Engineer: The target is a RelE/StbE-family toxin from Helicobacter pylori, the toxin half of an addiction module. Its sequence is: MLLNGFDDSVLKEVILTLRKKEPLPPPFKDHALKGIWKPYRECHIKPDILLVYLVKDDELILVRLGSHSELF
The binder is a 91-residue minibinder. The starting sequence is: SAARPLFEEFAEVNDDGNVVFDFAIRISLDPDSVTVEIVARARVRGDDRDKRNRSTNRRARLLVYALISIAEDIKEELEEELEEAEEEEQQ
Where do they meet?

Analyst: The site combines a target helix (V10 to K20), a strand (E59 to L65) and the loop around D7. It is greasy in the middle, with charges such as K12, R19, K46 and E59 around it. In the starting design, binder strand 1 pairs with the target strand: I25 and I27 share backbone H-bonds with target L62 and L60. Binder helix 2 lays I70 and I74 against the target helix, and binder R59 forms a salt bridge with target E70. Every structure and every ranking here is computed; none of it is a laboratory measurement.

Engineer: The starting design is the baseline, then. The first candidate is D15A/L78M, with D15 on helix 1 and L78 on helix 2. What happens?

Analyst: It ranks about the same, so the baseline stays. D15 has no steady target contact before or after. M78 still packs on target R19, as L78 does, probably because both side chains are flexible and nonpolar.

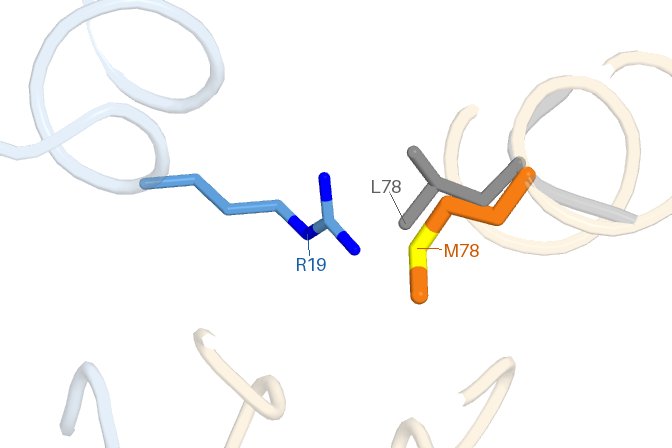
Binder mutation L78M beside target R19, with the old side chain in gray, the new one in orange and the target in blue. The close-ups each come from a single predicted structure, whose polar contacts are dashed; the text follows the consensus of the predictions, so the two can differ.

Engineer: Next is S28W/R59Y/I70S/L78W, across strand 1 and helix 2.

Analyst: This one ranks worse and is dropped. The model gives no trustworthy placement for it, so only the old contacts can be read. I70 packs on target D8, L11 and K12, and a small polar serine probably suits greasy L11 poorly. R59Y also removes the charge that pairs with target E70. The mutations can't be judged separately.

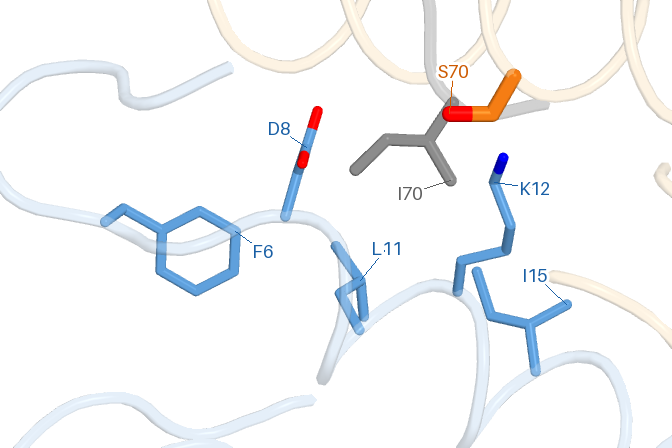
Binder mutation I70S, laid onto the earlier design's pose, near target F6, D8, L11, K12 and I15.

Engineer: What about I25M/L29T/R59L? The first two are at strand 1 and the loop after it, the third on helix 2.

Analyst: The predicted effect is negative, and the baseline holds. Again the interface can't be placed reliably. In the baseline, L29 packs on target R19, K21, D58 and E59. R59L gives up a positive charge facing target E70, which may be part of the loss, but no single mutation can be blamed.

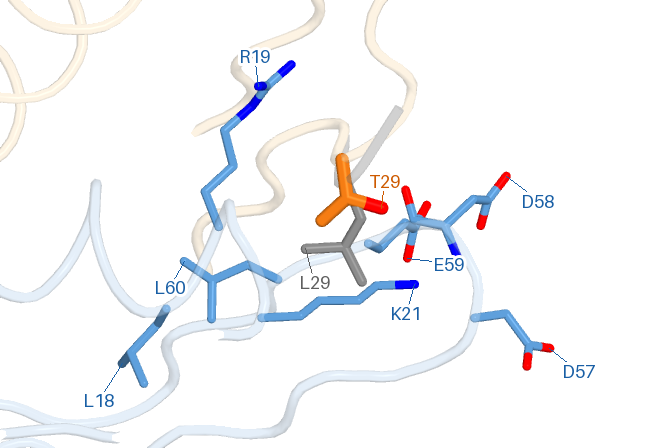
Binder mutation L29T near target L18, R19, K21, D57, D58, E59 and L60.

Engineer: And E9F/S28A/R59Q, touching helix 1, strand 1 and helix 2?

Analyst: A predicted loss, so it isn't kept. The modelled interface is too uncertain to interpret. E9 has no steady contact in the baseline, and S28 reaches target R19 through its backbone. Glutamine is polar but uncharged, so Q59 can't replace the salt bridge to target E70, a possible contributor.

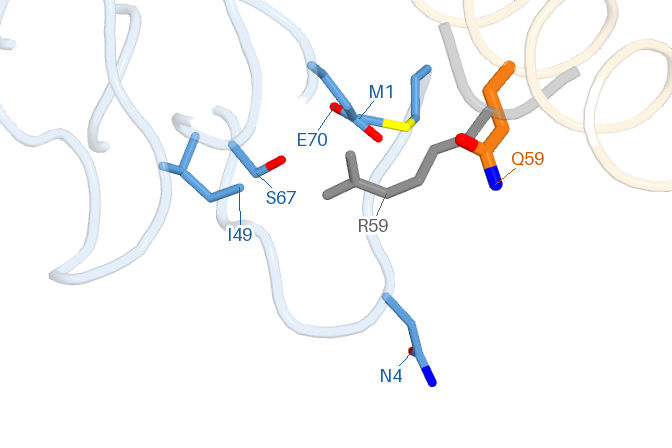
Binder mutation R59Q near target M1, N4, I49, S67 and E70.

Engineer: The next candidate is E12D/N18G/V20Q/L29T. What does it do to the loop and strand 1?

Analyst: It ranks better and becomes the baseline. T29 keeps the old packing and the backbone pairing with target D58, adds contact with target L60, and its side chain H-bonds to the backbone of D58. That extra polar contact is a plausible help. Q20 gains only faint touches on target W37 and R64, G18 one on I36, and D12 loses a faint one to R64. The credit belongs to the group.

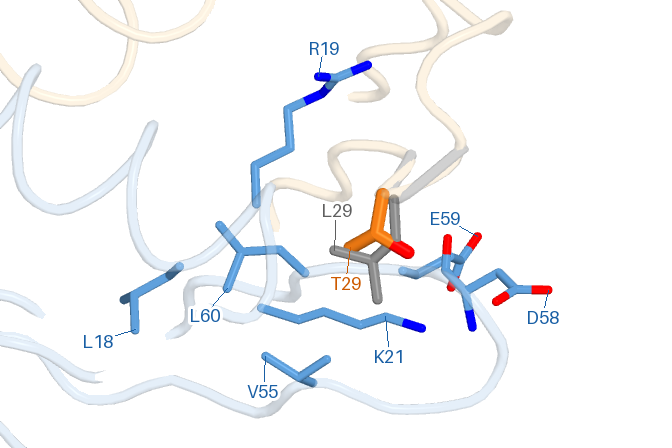
Binder mutation L29T near target L18, R19, K21, V55, D58, E59 and L60.

Engineer: From there, F21V/I70L trims an aromatic on strand 1 and swaps one greasy residue for another on helix 2.

Analyst: The prediction favors it, and both mutations carry forward. F21 packs on target Y40 and V63; V21 has no steady contact. L70 still packs on target L11, likely because it stays greasy. The pose shifts: binder E81 gains a salt bridge with target K20, while R59 loses its own with E70. So that R59 pairing isn't indispensable.

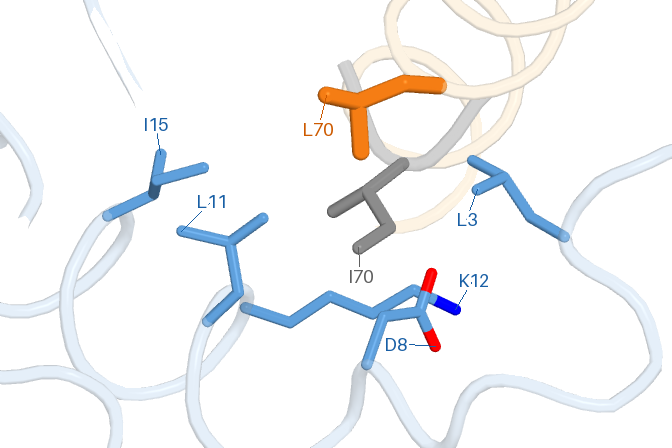
Binder mutation I70L near target L3, D8, L11, K12 and I15.

Engineer: Does A11L/I25M, on helix 1 and strand 1, help?

Analyst: No, it ranks far worse and is discarded. M25 keeps I25's backbone pairing and packing with target L62. A11, however, has a backbone H-bond to target E70 that L11 loses, and F23 lets go of target V63 and R64 as the pose shifts. The bulkier leucine may not fit where alanine sits, though the pair isn't separated.

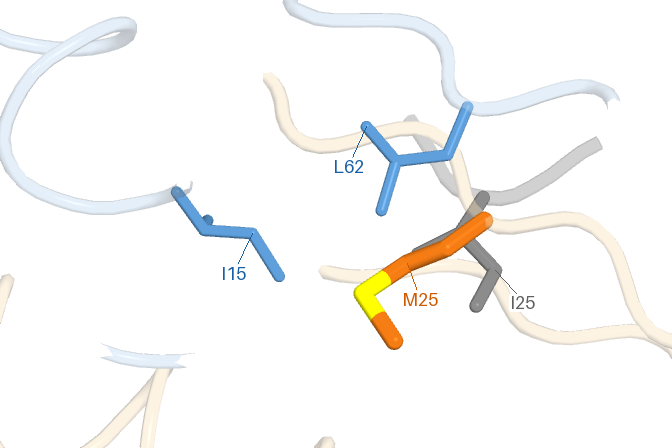
Binder mutation I25M near target I15 and L62.

Engineer: Now S28Y/D30W, two large aromatics around the loop after strand 1.

Analyst: It is predicted to diminish binding by a wide margin, and the baseline is unchanged. S28 and D30 both make backbone H-bonds to target R19. The variant has no dependable pose to compare, but such bulk could plausibly crowd that close backbone approach.

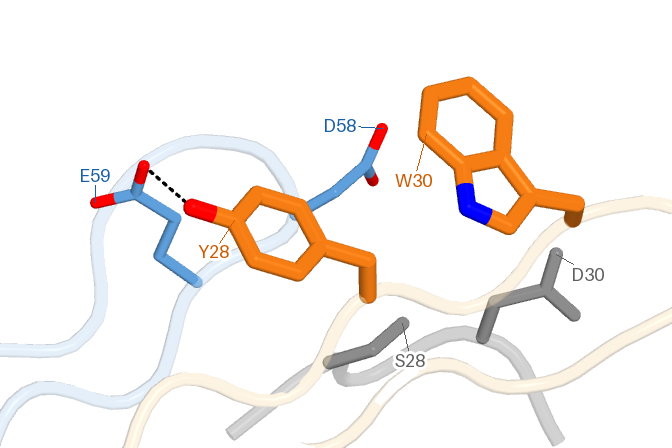
Binder mutations S28Y and D30W near target D58 and E59.

Engineer: D15A returns, this time with D47R. Neither position touches the target steadily. Any effect?

Analyst: A large predicted gain, and the pair joins the baseline. Neither new side chain makes steady contact, so direct contacts don't explain it. The pose does shift: binder A3 now packs on target D7, R4 pairs with D7 backbone to backbone, and L6 reaches target F6. In exchange, F23 leaves V63 and R26 stops packing on E59. How the mutations cause this isn't clear.

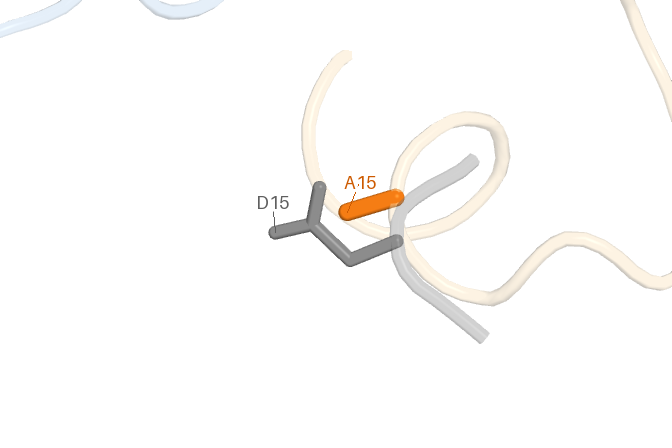
Binder mutation D15A, with the old binder laid onto the new pose and no target residue close enough to draw.

Engineer: Then A24I/V39D/L78M, on strands 1 and 2 and helix 2?

Analyst: It ranks better and is the new baseline. I24 grazes target I61 as well as L62, so its larger greasy side chain may help a little. V39 and D39 are both without steady contact, and M78 still packs on target R19. F23 recovers V63 and R26 recovers its packing on E59, while E77 loses a salt bridge with target K12. The trio shares the credit.

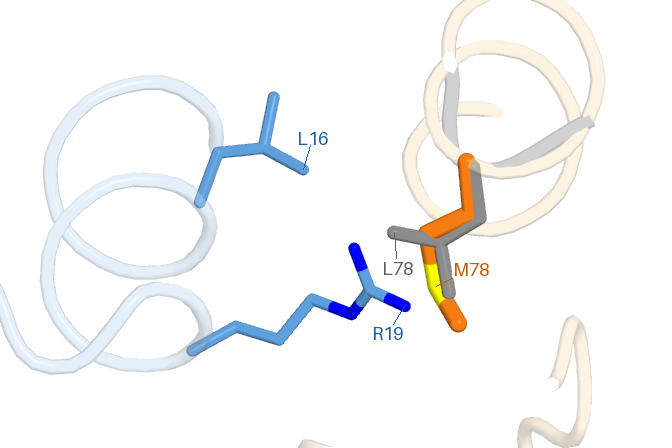
Binder mutation L78M near target L16 and R19.

Engineer: I25M comes back with A66F on helix 2. How does that rank?

Analyst: Worse, so it goes no further. M25 again preserves the contacts with target L62. F66 still packs on target F6 and adds L3, but the pose shifts and the A3 and R4 contacts with target D7 disappear. The much larger phenylalanine may push the chains apart there; that is an inference, not an isolated effect.

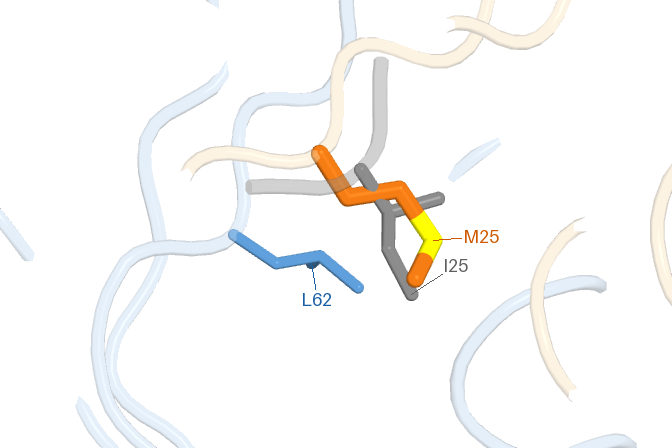
Binder mutation I25M near target L62.

Engineer: And E8I/I25M/I74L, which adds changes on both helices?

Analyst: This candidate ranks far worse and is rejected. E8 forms a salt bridge with target K46; I8 has no steady contact, and an uncharged side chain can't replace that pairing. L74 actually touches more, packing on target K12 and L16 as well as I15, yet the contacts with D7 vanish.

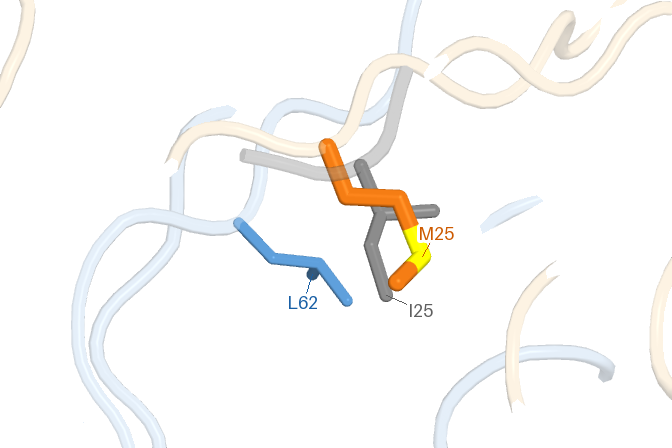
Binder mutation I25M near target L62.

Engineer: What if I74 is left alone, giving just E8I/I25M?

Analyst: The predicted loss is still large, and the baseline stands. So I74L isn't needed for the drop. I8 now packs on target R64, but the salt bridge with K46 is gone, as are the contacts with D7. Losing the negative charge at position 8 is the likeliest reason, though I25M is present both times.

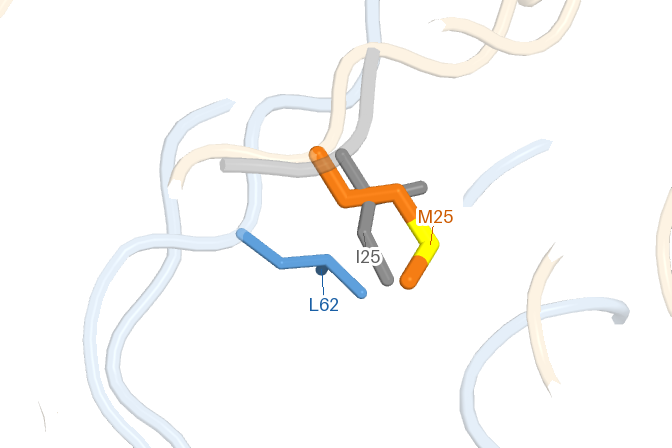
Binder mutation I25M near target L62.

Engineer: Try D16G/V19L/I74L, then: helix 1, strand 1 and helix 2.

Analyst: Its predicted effect is strongly negative, and it is set aside. Positions 16 and 19 have no steady target contact in either version. L74 gains packing on target K12 and L16, and I27 gains L62. The contacts don't explain the result. Glycine tends to loosen helices, which may matter at position 16.

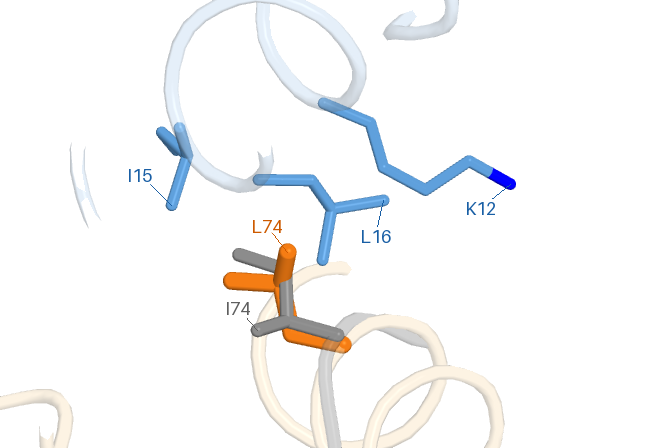
Binder mutation I74L near target K12, I15 and L16.

Engineer: What do R4K/E8Y/I27K/T29N do, spread over helix 1, strand 1 and the loops?

Analyst: They rank far worse together, so none is kept. The model can't settle on a pose. In the baseline, I27 packs on target R19 and L60; a lysine there would put positive charge near R19, a likely clash of like charges. E8Y also gives up the negative charge facing target K46.

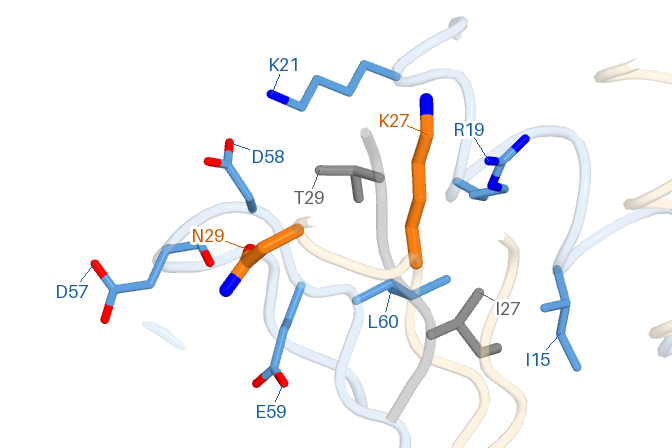
Binder mutations T29N and I27K, laid onto the earlier design's pose, near target I15, R19, K21, D57, D58, E59 and L60.

Engineer: Next, R4S/L6I at the start of the binder.

Analyst: It ranks worse, leaving the baseline as it is. S4 loses the backbone pairing with target D7 and only grazes F6 and K46. L6 packs on target F6, D8 and L11 and pairs with D7; I6 packs on L3 instead. Isoleucine is equally greasy but shaped differently, which may upset the fit.

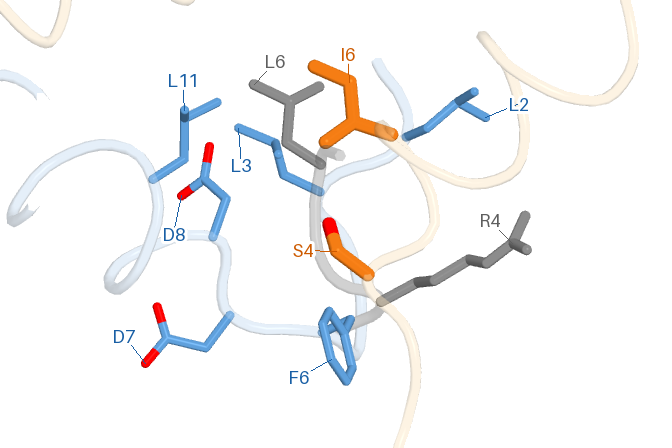
Binder mutations L6I and R4S near target L2, L3, F6, D7, D8 and L11.

Engineer: And V19L/I25M/D30N?

Analyst: No real change in rank, so the baseline remains. M25 keeps its contacts with target L62, and N30 keeps the backbone H-bond to target R19, which doesn't depend on aspartate's charge. F23 loses V63 and R64, while I27 gains I15 and L62, perhaps a rough trade.

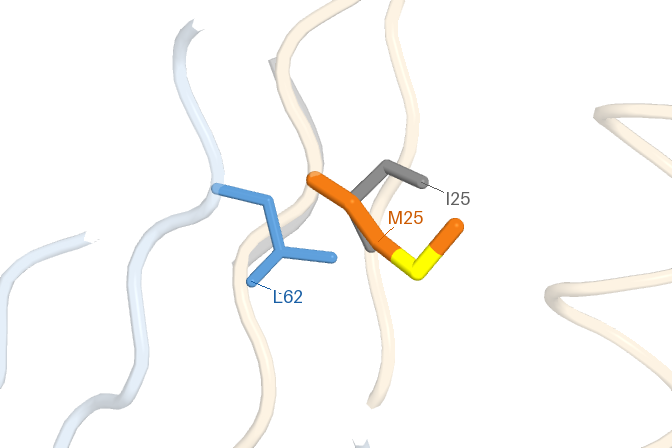
Binder mutation I25M near target L62.

Engineer: How about R4S/F10V/A11K/S28G?

Analyst: It is predicted to weaken binding greatly and isn't adopted. A11 packs on target I49; K11 makes no steady contact, and its long charged side chain probably suits that greasy neighbor badly. V10 trades target L65 for W37 and V63. G28 keeps its backbone H-bond to R19, but A3 and R4 lose target D7.

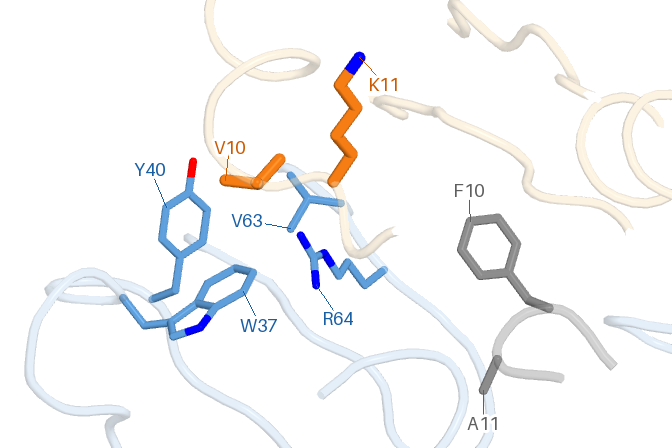
Binder mutations F10V and A11K, with the old binder laid onto the new pose, near target W37, Y40, V63 and R64.

Engineer: Which design stands at the end?

Analyst: The one carrying A24I/V39D/L78M on top of the earlier accepted mutations. It ranks far better than the start, and its modelled interface is confident. The final sequence is: SAARPLFEEFADVNADGGVQVDFIIRISTDPDSVTVEIDARARVRGRDRDKRNRSTNRRARLLVYALISLAEDIKEEMEEELEEAEEEEQQ

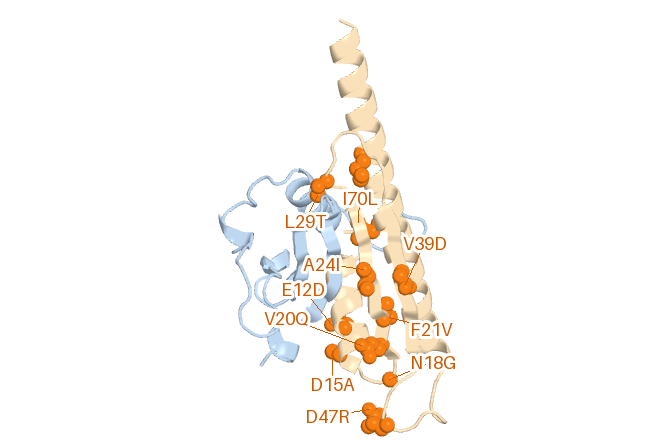
The whole final complex, with the target in pale blue, the binder in pale orange and the side chains that differ from the start as orange spheres.

Engineer: So what does this target want from a binder?

Analyst: The predictions favor a greasy strand 1, with I25 and I27 paired to target L62 and L60 and F23 packing beside them. R26 adds a salt bridge to target E59. I25M keeps its contacts but never comes with a gain, so isoleucine is the safer choice.

In the next loop, threonine at 29 does well alongside other changes, though it also appears in a losing group. Positions 28 and 30 reach target R19 through their backbones. D30N is tolerated in company; large aromatics are best avoided at both. Every group that changes S28 loses, even with small residues, so serine is the cautious choice.

On helix 1, keep E8 opposite target K46, L6 and F7 in the greasy patch, and a small alanine at 11. Keep R4 too: every group that changes it loses, along with its pairing to target D7 wherever a pose can be read.

On helix 2, position 70 wants a greasy residue, I74 is best left alone, and leucine or methionine works at 78. A66 should probably stay small. R59 is less certain: groups that replace it lose, yet the design improves after its salt bridge breaks.

Finally, D15A/D47R shows that mutations away from the interface can matter to the prediction, even when the contacts don't say why.